The target is TagF, a protein associated with the type VI secretion system of Burkholderia. The site lies where several of its helices meet a set of strands and loops, and the binder is a 68-residue minibinder. All structures and binding effects here are computed, not measured.

Target sequence: MSSEAMSTMQTTPACDGEPPAWYGKIPGAGDFVNHRLSHELAGWWERWLQQGMAAMRQRGDDELARYYTVAPVWNFLIPAGAGAQCVQPGCLAPSCDRVGRYYPVIATLPMRTADYWSALPDAADAFYWQVGSALLDAIRHARAPVQLEQALAKVRLVPGAAAGSAWFGVVRRRGGRAR

Starting binder: MSSFEFEFELDDEEELSELDEEELELFRRSLPLWYDFLAQPPPLFGPAFVSFRADLRSFLETVRERRR

Here is the predicted structure of the unmutated complex.
Amino acid sequence: MSSEAMSTMQTTPACDGEPPAWYGKIPGAGDFVNHRLSHELAGWWERWLQQGMAAMRQRGDDELARYYTVAPVWNFLIPAGAGAQCVQPGCLAPSCDRVGRYYPVIATLPMRTADYWSALPDAADAFYWQVGSALLDAIRHARAPVQLEQALAKVRLVPGAAAGSAWFGVVRRRGGRAR
Amino acid sequence: MSSFEFEFELDDEEELSELDEEELELFRRSLPLWYDFLAQPPPLFGPAFVSFRADLRSFLETVRERRR
Repeated sequence: MSSEAMSTMQTTPACDGEPPAWYGKIPGAGDFVNHRLSHELAGWWERWLQQGMAAMRQRGDDELARYYTVAPVWNFLIPAGAGAQCVQPGCLAPSCDRVGRYYPVIATLPMRTADYWSALPDAADAFYWQVGSALLDAIRHARAPVQLEQALAKVRLVPGAAAGSAWFGVVRRRGGRAR
Repeated sequence: MSSFEFEFELDDEEELSELDEEELELFRRSLPLWYDFLAQPPPLFGPAFVSFRADLRSFLETVRERRR
């Protein structure tokens, strides 16, 4: 018999979390795609990604053509306050639209600061691998948006398992609050 | 200048040692593009920083798939 002593902690894998939100371009789509990213977060990501691509293009078309698409998936952790009142773990992948114009795709699971706790980094490896693999599959095989959504809908941030956190980055606040 | 900082982390040394010389060069040659990208300040509501870490598994899958 399950104990009610585990009242707010989940005693079994839960399906109550939402799947990751995602935004950007994928080769299987002809235009920007946004699934589940709030208007505020979509604007925040759009502004940053546009600025980033513009800066990257300053190195020249030849450098982009050689090195943009070979880059890895980037796993990120964005603390609350950077662009919203939520913590954003997620992945960014170098992508493009149907005609090959470079623009990334991101997927993220925005979460309340109260839901972020010390066991999260240990569980995050499986989350990052699942999200990153879904993005890469969509890029490599030119998946339709519905197909990427189906893959991401299976992703859960599973609490508790020790997976090793050595590759999960350190987050520092510059010029701000004490750490 | 913004009140913004990011950290750019590579995976641990053991995963990097699994790359051959050509793979490591290709990975490192891609980094300046992404440094320029990630150094752009995000739209901020206050001082903040973000963390990005490369997933070398995804890099290796991409590079080794192209070699086929």

Each candidate mutates the incumbent, the best binder so far, and is compared with it.

Problem: How do P43→S + P47→E + S51→G affect the thermodynamic favourability of binding?

Solution: It is predicted to be unaffected, and the incumbent stays. The binder's loop residue 43 loses its contacts with target W44 and R47, while position 47 has little contact either way. In the second strand, G51 gives up target V171 but keeps the hydrogen bond to target L77, a backbone bond that needs no side chain.

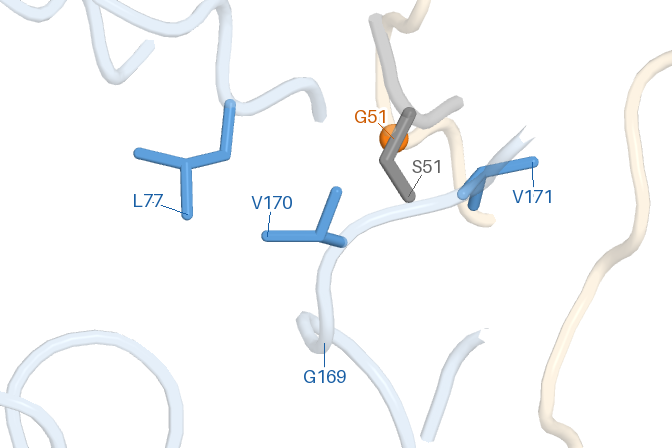
S51→G near target L77 and V171, with the old side chain gray, the new one orange and target residues blue. Here and below, any dashes link polar atoms that lie close in one sampled model; the discussion ignores those that don't recur across predictions.

Problem: Suppose someone swaps in F6→V + E61→M. Is that an upgrade for binding?

Solution: Yes, a predicted upgrade, and both carry forward. Position 6, in the first strand, has no steady contact before or after. In the third helix, position 61 trades a salt bridge with target R140 for packing against target W129 and L136. Flexible, nonpolar methionine plausibly suits that patch, though the two mutations share the credit.

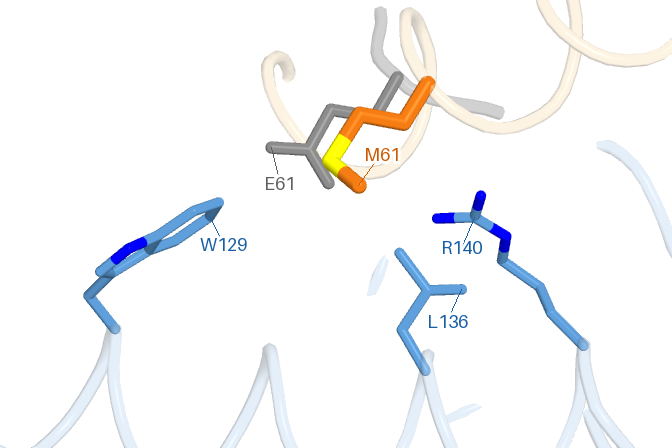
E61→M with target W129, L136 and R140.

Problem: I'm worried W34→F might wreck binding. Should I be?

Solution: No, it is expected to enhance binding, and it joins the incumbent. From the second helix, both rings touch target M56, Y68, A71, W74, L92 and P94. The smaller one may let the helix settle better into this hydrophobic pocket, since binder L26, L33 and F37 each gain a contact.

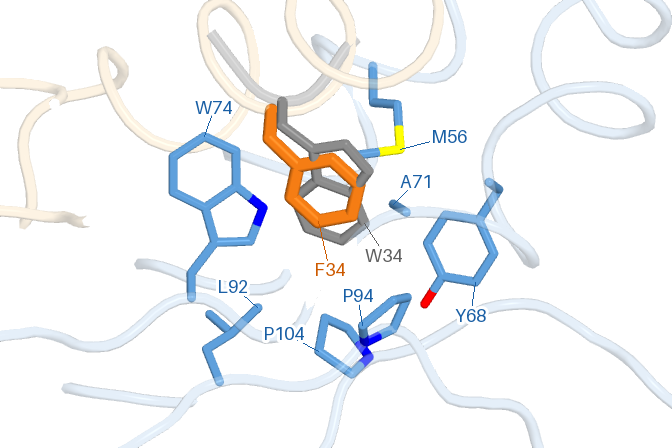
W34→F among target M56, Y68, A71, W74, L92 and P94.

Problem: Would F37→L + R53→K help or hurt the interaction with the target?

Solution: Help, by prediction, so both are kept. In the second helix, L37 retains target G52, M53 and M56 but no longer reaches L49, L92 or P104. In the second strand, K53 keeps the positive charge and the backbone bond to target N75, and packs against target W167. A looser fit at 37 or the lysine's packing could be responsible.

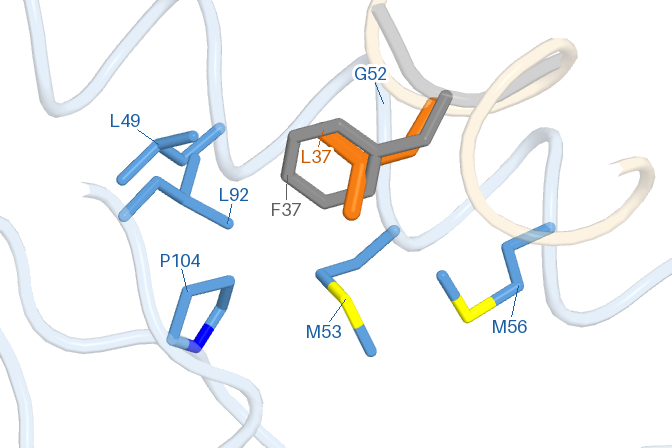
F37→L with target L49, G52, M53, M56, L92 and P104.

Problem: What do L37→H + T62→M do to the favourability of binding?

Solution: It falls sharply in the prediction, and the incumbent stands. H37 adds target L49 and P104 to leucine's contacts, and M62, in the third helix, now leans on target R140. Burying a polar ring among greasy side chains is a likely cost, although M62 may contribute.

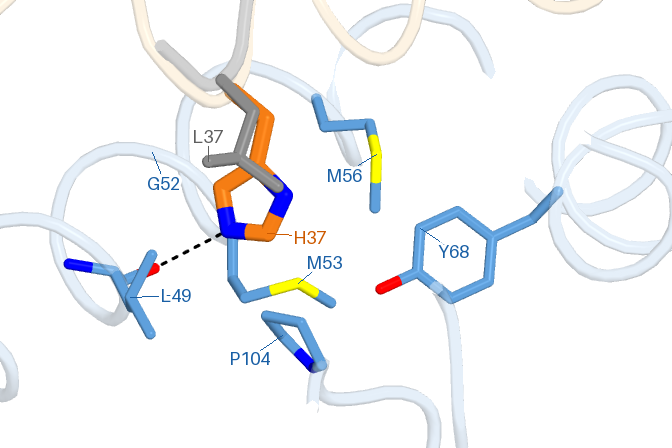
L37→H with target L49, G52, M53, M56 and P104.

Problem: Suppose L31→I + S58→F go in. Is that an upgrade?

Solution: No, a predicted downgrade, so neither is kept. I31, in the second helix, adds target P72 to its contact with W74. F58, in the third, spreads onto target W129, G132, S133 and L136 but loses serine's hydrogen bond to the backbone of target V73. The extra packing may not repay that loss.

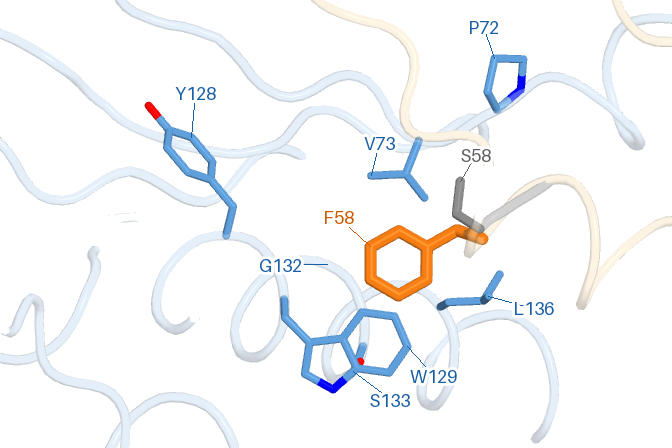
S58→F with target V73, W129, G132, S133 and L136.

Problem: Should I worry that F34→M + D55→F might spoil binding?

Solution: No, the pair is predicted to leave binding alone, and the incumbent remains. Of the target's pocket residues, M34 holds only A71 and W74. Loop residue F55 keeps the backbone bond to target V73 and adds packing against V73, W129 and G132. A loss at one position may offset a gain at the other.

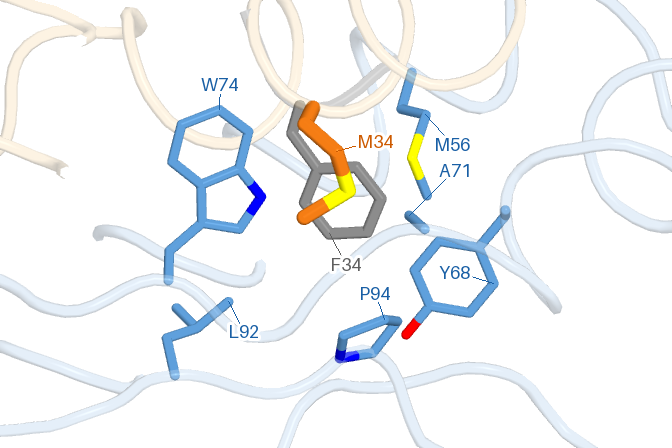
F34→M with target M56, Y68, A71, W74, L92 and P94.

Problem: Would E7→L + F45→Q help or hurt?

Solution: Neither, really, as modelled, and both are dropped. In the first strand, L7 rests on target V171 and R172, where glutamate only grazes the surface. Loop residue 45 goes from packing against target G83 to brushing that target loop. These contacts may be too peripheral to matter, or may cancel.

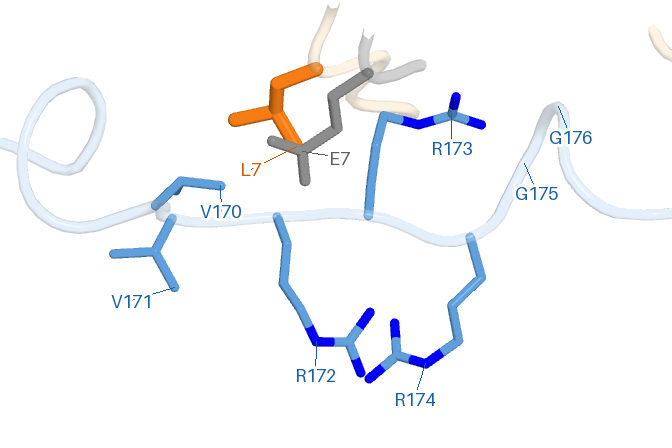
E7→L near target V171 and R172.

Problem: How does P47→E alone affect the favourability of binding?

Solution: The prediction is essentially unchanged, as is the incumbent. Neither residue at this loop position makes steady contact, so the new charge presumably faces solvent. Binder F45 slips off target G83 without evident cost.

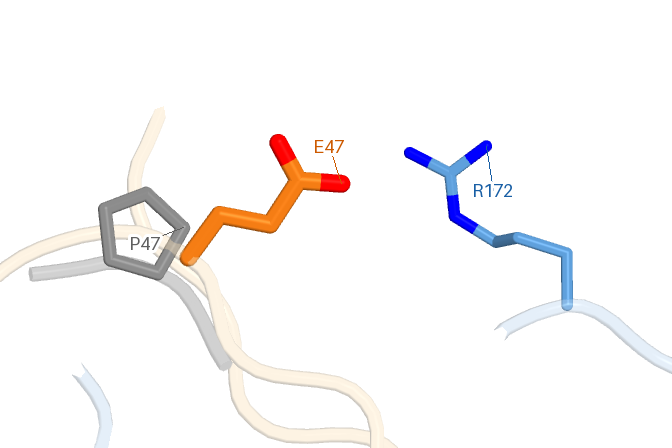
P47→E with target R172.

Problem: Suppose someone introduces E9→D + L38→Y + S51→A. Is that an upgrade?

Solution: No, a large predicted downgrade, and all are discarded. Shorter D9, in the first strand, loses target W167 and V170. Y38, in the second helix, presses on target W74, which leucine only grazes, while A51 keeps the backbone bond to target L77. Binder L33, L37 and P43 also lose contacts, so tyrosine may be crowding the interface, but no single cause is isolated.

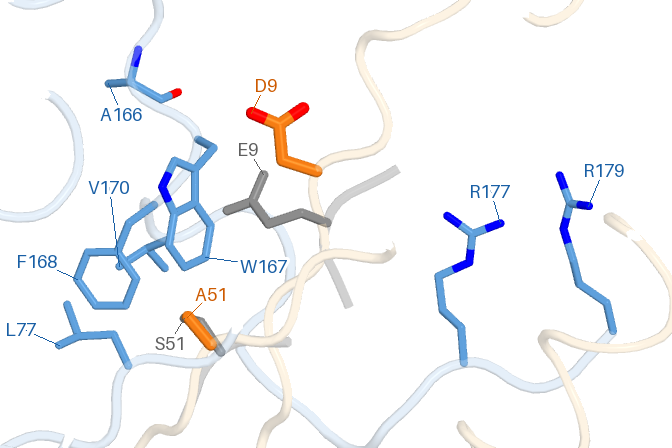
S51→A and E9→D with target L77, A166, W167 and V170.

Problem: I'm worried about F59→W. Should I be?

Solution: Yes, binding is predicted to worsen, so F59 stays. In the third helix, phenylalanine packs against target V70 and P72. Tryptophan hydrogen-bonds to the V70 backbone and touches A71 and P72, but binder S58 loses its bond to target V73, and binder R57 its salt bridge to target D125. The bulkier ring probably displaces the helix.

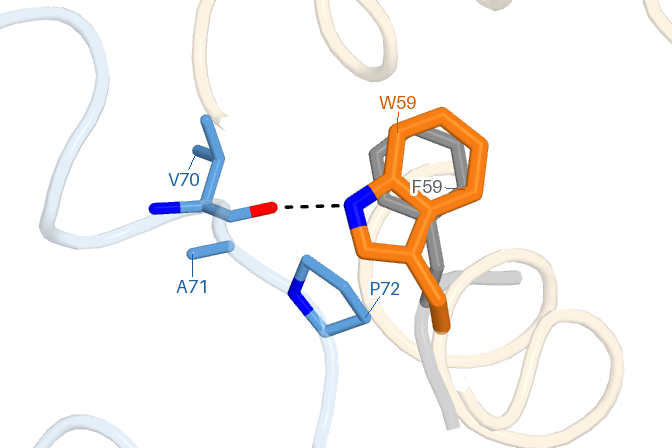
F59→W with target V70, A71 and P72.

Problem: Would K53→L help or hurt the interaction?

Solution: Hurt, badly, in the prediction, so K53 stays. Lysine bonds through its backbone to target N75 and lies against target W167, whereas the leucine candidate cannot be placed reliably on the target. No new contacts can therefore explain the result. Since arginine and lysine both fit, length or positive charge may matter.

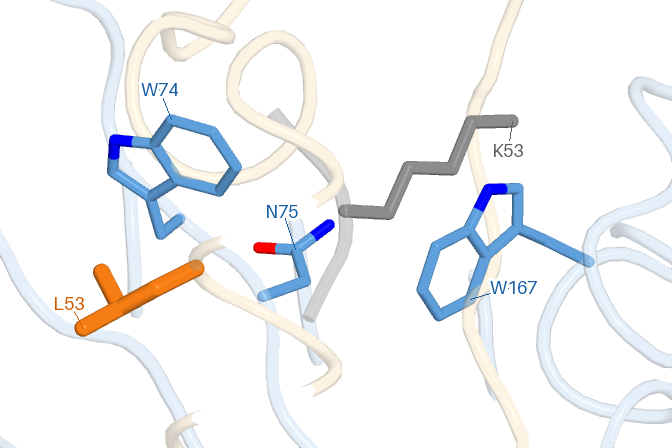
K53→L, laid onto the incumbent's pose, with target W74, N75 and W167.

Problem: How is the favourability of binding affected by L37→F + M61→E?

Solution: It is predicted to go down, and the incumbent holds. F37 regains target L49, L92 and P104, while E61 leaves target W129 for L136 and the salt bridge with R140. Restoring these starting residues supports the L37 and M61 pairing without showing which matters more. Extra contacts evidently need not mean a better fit.

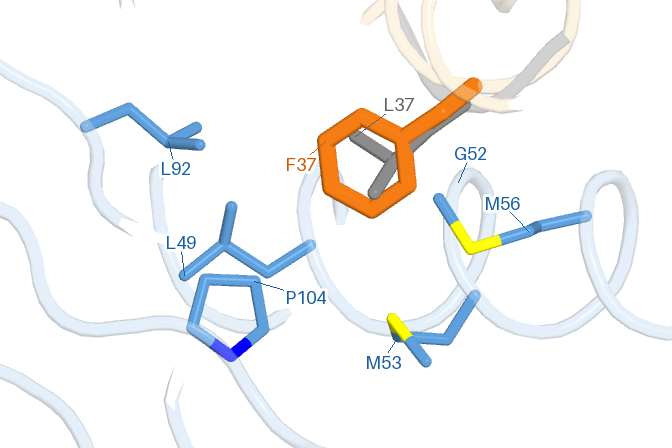
L37→F with target L49, G52, M53, M56, L92 and P104.

Problem: Suppose S30→T + F49→T + V50→I are swapped in. Is that an upgrade?

Solution: Yes, a computed upgrade, and all three carry forward. In the second helix, T30 adds target Y67 to its contact with A71. In the second strand, position 49 has only glancing contact either way, while I50 keeps target W48 and I78 and exchanges P79 for W44. Binder L38 and P41 also engage target W48. One extra carbon each at 30 and 50 may fill gaps beside aromatic rings, though the credit is shared.

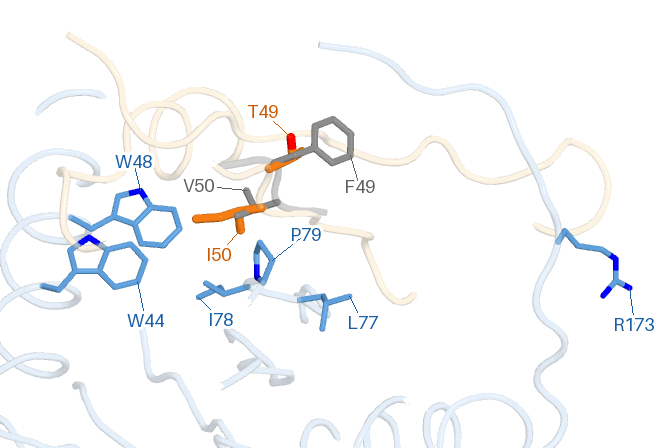
V50→I and F49→T with target W44, W48, L77, I78 and P79.

Problem: Should I fear that Q40→S + S58→T will damage binding?

Solution: No, they seem to leave predicted binding alone, and the incumbent stays. Loop position 40 only skims the target with either residue. T58 preserves the hydrogen bond to target V73 and adds contact with L136, consistent with a small hydroxyl side chain suiting this spot.

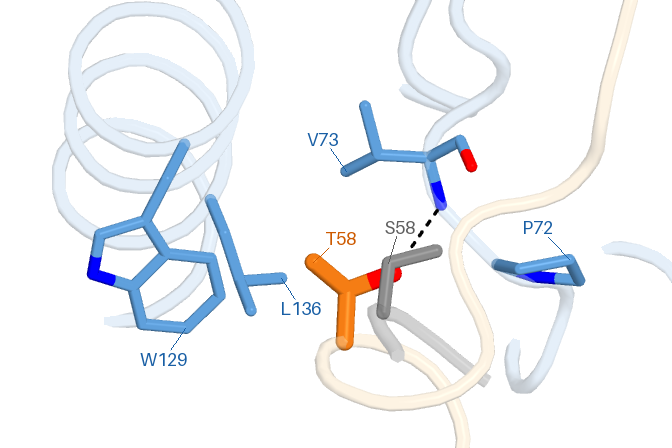
S58→T with target V73 and L136.

The best design overall carries F6→V + S30→T + W34→F + F37→L + F49→T + V50→I + R53→K + E61→M, and is predicted to bind far better than the start.

Final binder: MSSFEVEFELDDEEELSELDEEELELFRRTLPLFYDLLAQPPPLFGPATISFKADLRSFLMTVRERRR

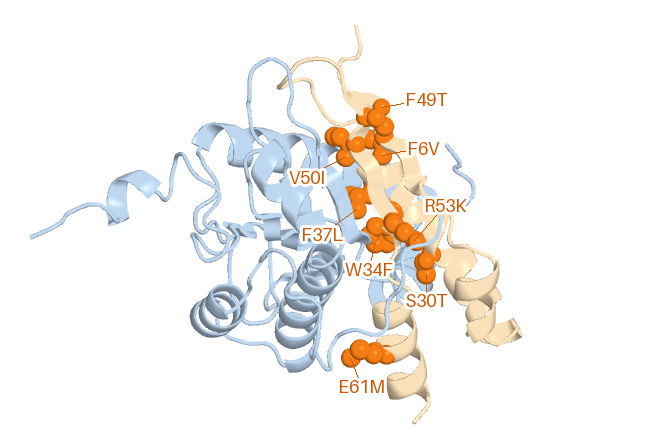
The final complex, with the target pale blue, the binder pale orange and side chains that differ from the start as orange spheres.

The predictions favor a binder that covers the target's hydrophobic surface with moderately sized side chains. In the second helix, that means phenylalanine rather than tryptophan at 34, against target Y68, W74 and L92. Leucine at 37 and threonine at 30 also appear suitable, though both are supported only in combination. Binder residues 51 and 53 pair through their backbones with target L77 and N75, with I50 and F52 covering target W48 and a long, positive side chain at 53.

In the third helix, the predictions favor serine or threonine at 58 to bond with target V73, phenylalanine at 59 against target P72, and probably methionine at 61 against target W129. Binder D36, R57 and E65 add salt bridges to target R59, D125 and R140, while loop position 47 tolerates change. The clearest things to avoid are leucine at 53 and tryptophan at 59. Histidine at 37, tyrosine at 38, aspartate at 9 and phenylalanine at 58 are suspect, though each fares poorly only alongside other mutations.